The starting design is a nanobody directed at a PadR family transcriptional regulator from Krasilnikovia cinnamomea. All structures and outcomes here are computed, and none is measured.

Target sequence: MHRVDTTQLLKGVLDLAVLAVLCEEDGYGYDILRRLRAAGLADVGDASVYGTLRRLFNAGYLTTYVVPSDEGPHRKYYALNPAGRAELQRGGKVWYGFASTMNDLLRERGTA

Starting nanobody, numbered sequentially along the chain: EVQLVESGGGLVQAGGSLRLSCVASGIDVEREPMAWYRQPPGNERDWVATIIRRNTYYADSVKGRFTVSRDNAKNTLYLQMNSLEPEDTATYYCWDLRNHIWGQGTLVTVSS

Predicted complex (target, then binder):
């Protein structure tokens, strides 16, 4: 029997979470990871964020740019393009509908 | 559509100062990751400075002499250039990092 925990719930929503973070502000990999954890997704891992960024980029939702530096490694920033912003809006609507249904089901069992 | 128009270039004596302007349309300069580049005669474009939100970054060759800033009311990016040297002679370009759009450039000539 597989128990439901935060890690399992995250698997279904990480794409949307990364889109939401990038909608607020462009970011590089470690920055995005830190922002996700600060928002309460404490168990999100570096590999999951990098894999999500690659998947979203290959899907045509992201653009990238490099910030040059004379003092250290250049940083690759990710940003939503217009398709990425549209996908966030679409996915957000799907999420809110799903979350409303789940909240109603769980409230009916007295878990809230 | 995104358009960037630089101005403020000209002839200046070594040790002098100039302020370049980049008037933007189609983007919000306050939120957009922007940069200045320069192309010395007969050479490739070199990075000068980047502004991302409230953070600024400078090439070592211009640190302490150049300052990038914004005027959000005029949707304009500035480059304040002080203590100019003949080696600063170049065409200076404004660059939108996210949309990959260049301005037309403005020529700065520093005479000894």
């Amino acid at each position: 029997m597989h128990r439901v925990d935060t890690t399992q719930l995250l698997k279904g929503v990480l794409d949307l979470a990364v889109l939401a973070v990038l909608c607020e502000e462009d970011g590089y990999g470690y920055d995005i990871l830190r922002r996700l954890r600060a928002a309460g997704l404490a168990d999100v891992g570096d590999a999951s964020v990098y894999g999500t960024l690659r998947r979203l980029f290959n899907a045509g939702y992201l653009t990238t740019y490099v910030v040059p530096s004379d003092e250290g490694p250049h940083r690759k920033y990710y940003a939503l393009n217009p398709a990425g912003r549209a996908e966030l809006q679409r996915g957000g609507k799907v999420w809110y509908g799903f979350a409303s249904t789940m909240n109603d089901l769980l409230r009916e069992r007295g878990t809230a | 559509e995104v358009q960037l128009v630089e101005s403020g270039g000209g002839l200046v004596q070594a040790g002098g100062s100039l302020r370049l302007s980049c008037v933007a349309s189609g983007i919000d300069v306050e939120r957009e990751p922007m940069a200045w580049y320069r192309q010395p005669p007969g050479n490739e474009r070199d990075w000068v400075a980047t502004i991302i939100r409230r953070n600024t970054y400078y090439a070592d060759s211009v640190k302490g002499r150049f300052t990038v800033s914004r005027d959000n009311a005029k949707n304009t990016l500035y480059l304040q250039m002080n203590s100019l040297e003949p080696e600063d002679t170049a065409t200076y370009y404004c660059w939108d990092l996210r949309n990959h759009i260049w301005g037309q450039g403005t020529l700065v000539t520093v005479s000894s």

The binder's P33 (CDR1) and L97 (CDR3) lie against the target's strand residue Y65. In CDR2, T50 and I52 meet target V67, with I52 also reaching Y77, while framework W47 covers target P68 and S69. Binder R53, R98 and K63 form salt bridges to target E25, D26 and E71, respectively, and binder D60 sits near the like-charged D70. Each mutant is compared with the baseline, the best design so far.

True or false: R53Y/L97Q weakens predicted binding. False; it hardly shifts, and the baseline stands. Y53 gives up the salt bridge to target E25 but hydrogen-bonds to D26, and Q97 keeps leucine's contact with Y65. The new hydrogen bonding may offset the lost charge pair.

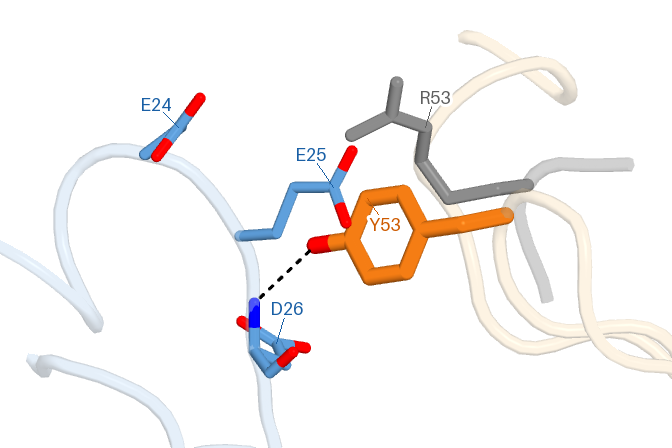
R53Y beside target E24, E25 and D26, with the old side chain gray, the new one orange and the target's residues blue. These views use one predicted model apiece and draw its polar contacts as dashes; only those that persist from model to model count as bonds in the text.

What is R31Y/R53D/L97V likely to do to binding? Likely diminish it greatly, as no reliable complex is predicted. R31 in CDR1 only grazes the target, but D53 replaces the partner of target E25 with a like charge, and valine shortens the side chain facing Y65. Repulsion is a plausible cause, though no substitution is tested alone.

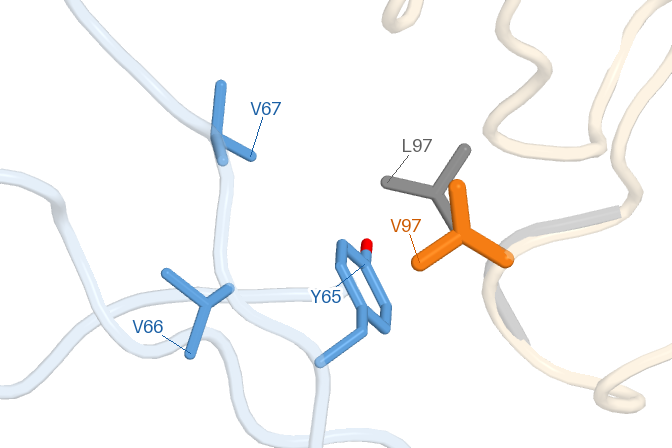
L97V near target Y65, V66 and V67, with the mutant laid onto the baseline's pose.

What is the expected affinity change for P33Y/T50I? A large decrease, with no dependable placement on the target. Both substitutions enlarge residues that already touch target Y65 or V67, so crowding may be responsible.

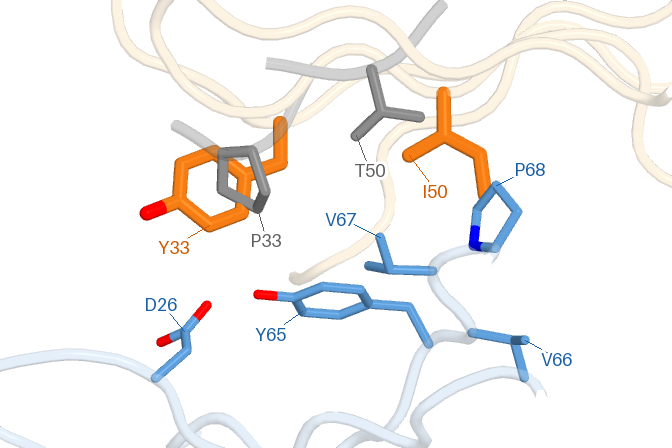
P33Y and T50I with target D26 and Y65 through P68.

Does P33R/R53L make the modelled association less stable? Yes, much less, and the binder's position becomes uncertain. Leucine cannot form the salt bridge to target E25, while a long, charged arginine replaces the compact proline against Y65. Either could contribute.

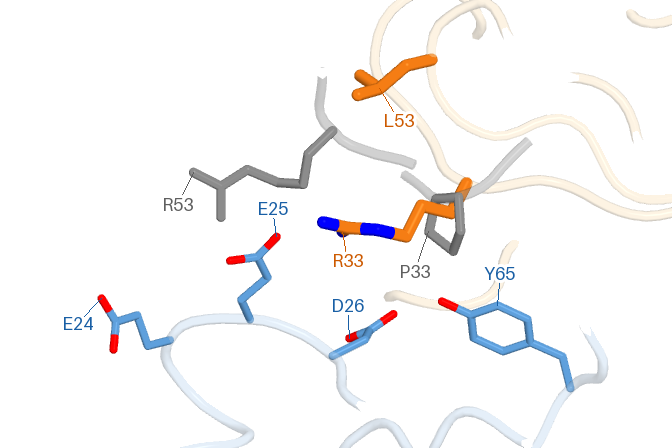
P33R and R53L with target E24, E25, D26 and Y65.

Should you expect A59S/R98K to boost binding? No, expect about the same, so neither substitution is kept. S59 in CDR2, like alanine, only brushes target D70. K98 preserves the salt bridge to D26 while trading contact with A79 for Y65, suggesting that either positive side chain can serve.

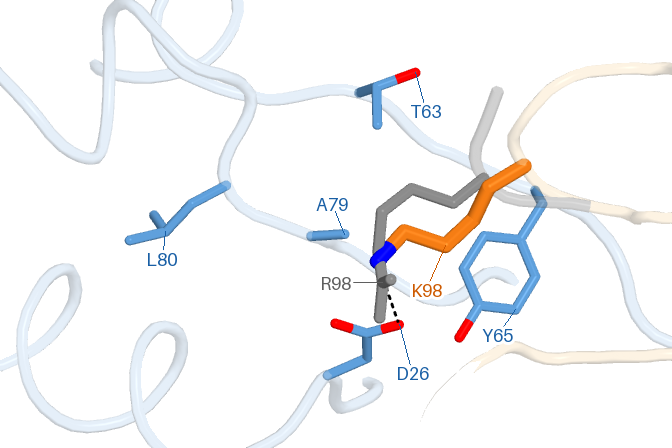
R98K among target D26, T63, Y65, A79 and L80.

True or false: P33V/I52T/R53K weakens predicted binding. True, and severely, with no credible pose. Lysine keeps the charge facing target E25, but threonine offers less nonpolar surface to V67 and Y77, and the proline beside Y65 is gone. Keeping that charge is apparently not enough.

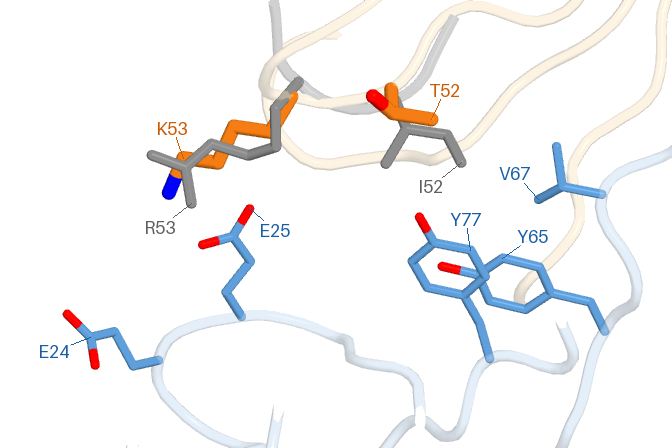
R53K and I52T near target E24, E25, Y65, V67 and Y77, with the mutant laid onto the baseline's pose.

What is T50E/Y57L likely to do to binding? Likely reduce it sharply; the complex cannot be modelled with confidence. Y57 in CDR2 only skims target V67 and Y77, whereas T50 rests on V67. A charged glutamate may be hard to accommodate against that nonpolar residue.

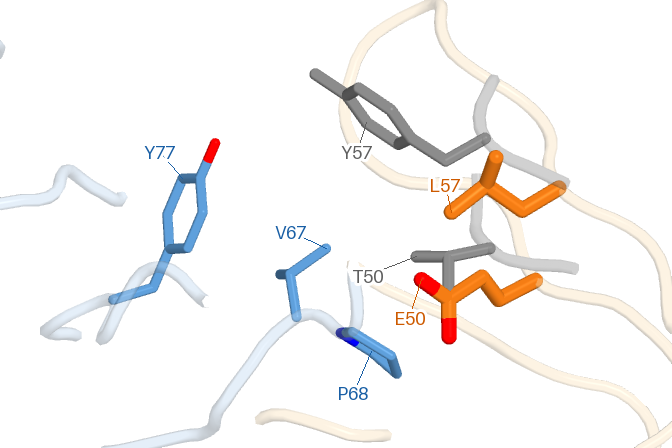
Y57L and T50E with target V67, P68 and Y77.

What affinity change is expected for A59N/R98L? A steep decrease, again without a trustworthy pose. Position 59 is peripheral, but leucine at 98 cannot pair with target D26. Since lysine was tolerated there, the lost charge is the likelier explanation, although asparagine may share the blame.

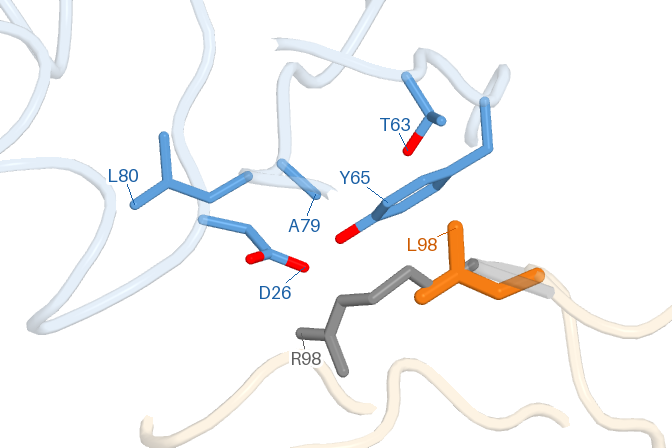
R98L among target D26, T63, Y65, A79 and L80.

Does Y57R/H100K make the modelled association less stable? No, it becomes more stable, and this mutant becomes the baseline. In CDR3, H100 only grazed target T64, whereas K100 hydrogen-bonds to its backbone, and binder L97 now also reaches V67. R57 makes just a glancing contact with S69. The longer, flexible lysine may supply the gain, but the pair is not separated.

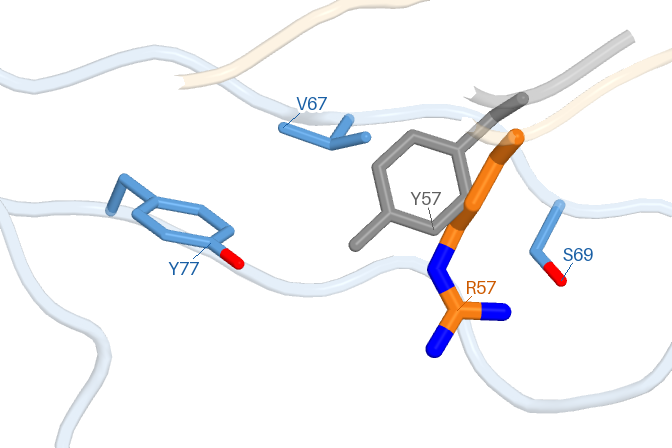
Y57R near target V67, S69 and Y77.

Should you expect R31L/I52P/L97F to boost binding? No, expect a large decline, with no convincing complex. R31 is marginal, but I52 and L97 together cover target Y65, V67 and Y77. Proline may distort CDR2, and phenylalanine may fit poorly in leucine's place.

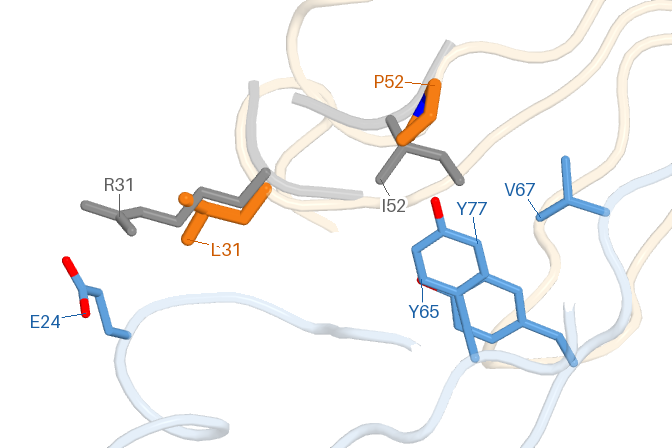
I52P and R31L near target E24, Y65, V67 and Y77, with the mutant laid onto the baseline's pose.

True or false: I52F/N55K/R57Y weakens predicted binding. False; it becomes much stronger, and all three substitutions enter the baseline. F52 keeps isoleucine's contacts with target V67 and Y77 and adds Y65. The restored Y57 settles against S69, while position 55 in CDR2 makes no lasting contact before or after.

Nearby, binder T50 moves from V67 to P68 and hydrogen-bonds to its backbone, R53 gains a bond to the D26 backbone, and D60 loses its packing and backbone bond with D70. An aromatic ring plausibly suits this tyrosine-rich patch, though F52 cannot be given sole credit.

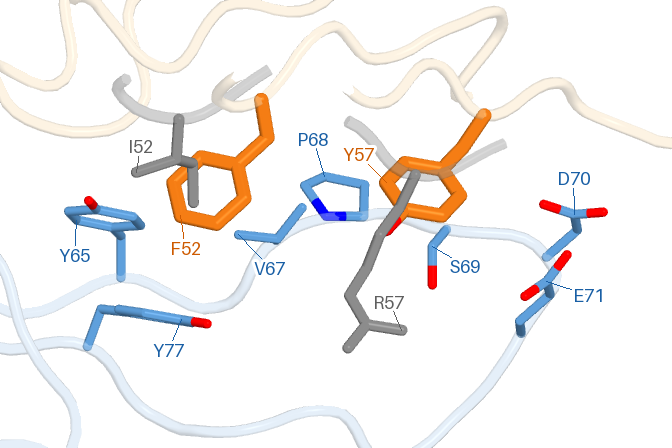
I52F and R57Y with target Y65, V67 through E71, and Y77.

What is D28T/R31G/F52H likely to do to binding? Likely very little, so the baseline stays. CDR1 positions 28 and 31 make no consistent target contact in either design. H52 holds V67 and Y77 but lets go of Y65, suggesting that a flat ring matters more than that particular contact.

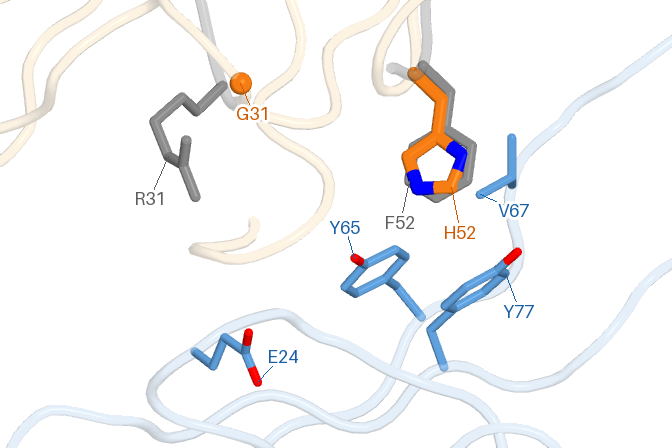
F52H and R31G with target E24, Y65, V67 and Y77.

What is the expected affinity change for Y58Q/L97W? A large decrease, with no reliable docking. Y58 in CDR2 only brushes target D70, while L97 now nestles against Y65, V67 and P68. Tryptophan may be too bulky there, though losing Y58 could also matter.

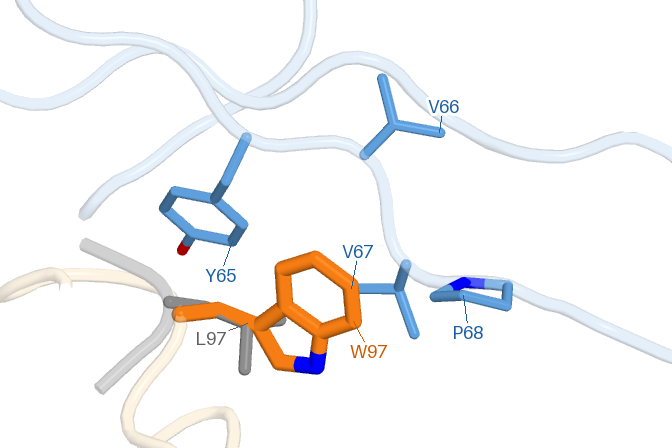
L97W against target Y65 through P68.

Does F52L/Y58H/L97F make the modelled association less stable? Yes, plainly so. L52 retains only target Y77, and H58 loses the faint contact with D70. F97 adds V66 to leucine's contacts, yet binder T50 and R53 lose their backbone hydrogen bonds, and T50 and D60 return to their earlier contacts. The extra contact at 97 apparently does not repay these losses.

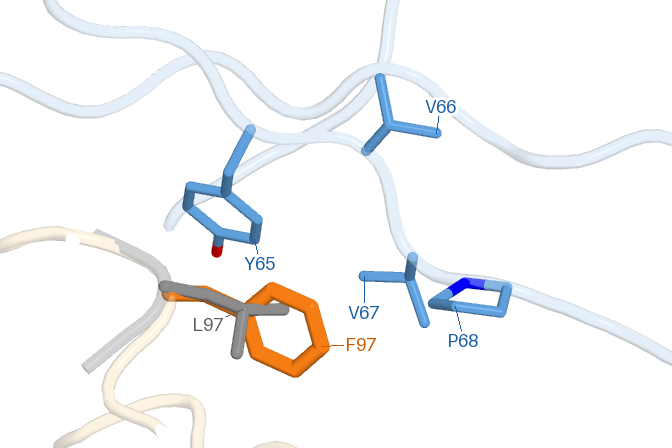
L97F against target Y65 through P68.

Should you expect R53M/Y57S/Y58L to boost binding? No, expect a large decline. M53 still touches target E25 but loses the salt bridge and the bond to D26. S57 keeps S69 and gains a hydrogen bond to D70, and L58 remains peripheral. Binder W47 and T50 also lose packing against D70 and P68. The missing polar contacts at 53 may outweigh serine's new bond.

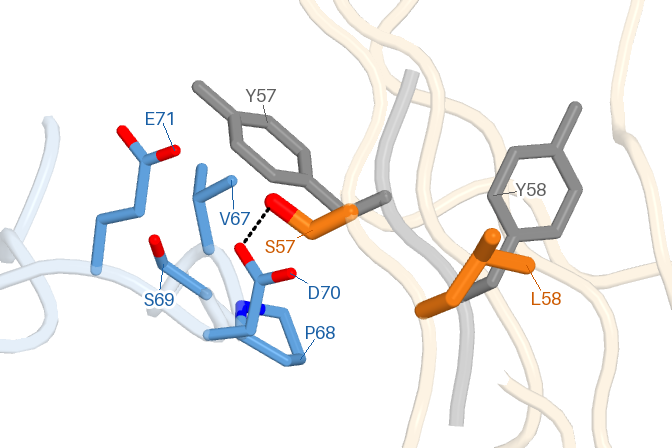
Y57S and Y58L beside target V67 through E71.

True or false: P33S/T50I/R53L weakens predicted binding. True, by a wide margin, and the binder adopts a different pose. S33 loses target Y65, and L53 leaves E25 and D26. I50 touches V66 and P68 but has no hydroxyl to bond to the P68 backbone. Losing these anchors together may explain the move.

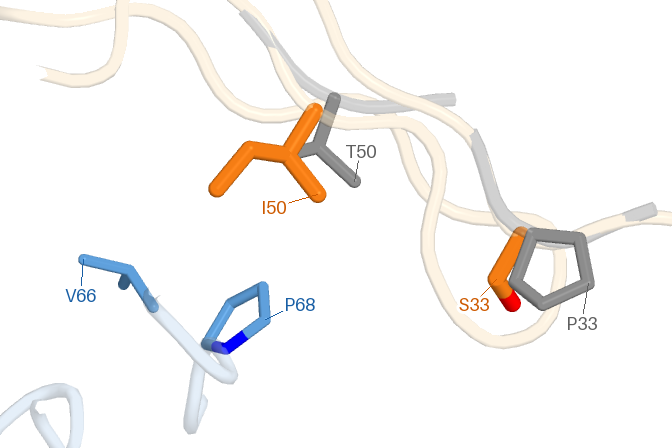
T50I and P33S near target V66 and P68, with the baseline binder laid onto the new pose.

The best design overall is the I52F/N55K/R57Y mutant, which differs from the start by I52F/N55K/H100K. Its predicted binding is far better than the start's, although the modelled interface is only moderately confident.

Final sequence: EVQLVESGGGLVQAGGSLRLSCVASGIDVEREPMAWYRQPPGNERDWVATIFRRKTYYADSVKGRFTVSRDNAKNTLYLQMNSLEPEDTATYYCWDLRNKIWGQGTLVTVSS

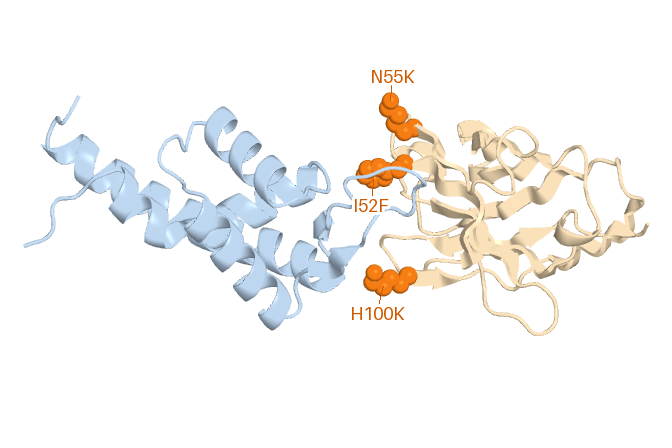
The whole final complex, with the target pale blue, the binder pale orange and side chains that differ from the start as orange spheres.

For this target, the predictions favor covering Y65, V67, P68 and Y77 with well-fitted side chains: phenylalanine or histidine at binder position 52, proline at 33 and a medium-sized residue such as leucine at 97. Binder W47 and Y57 extend that cover to target S69. Around it, they favor polar anchors: threonine at 50 for the P68 backbone, lysine at 100 for the T64 backbone, arginine or lysine at 98 for D26, and arginine at 53 for E25 and D26, where tyrosine also appears tolerable. Framework K63 pairs with target D70.

The predictions disfavor replacing P33 or T50, placing large aromatics at 97, putting acidic or aliphatic residues at 53, and removing the charge at 98. Because every mutant combines substitutions, these preferences remain inferences about individual positions.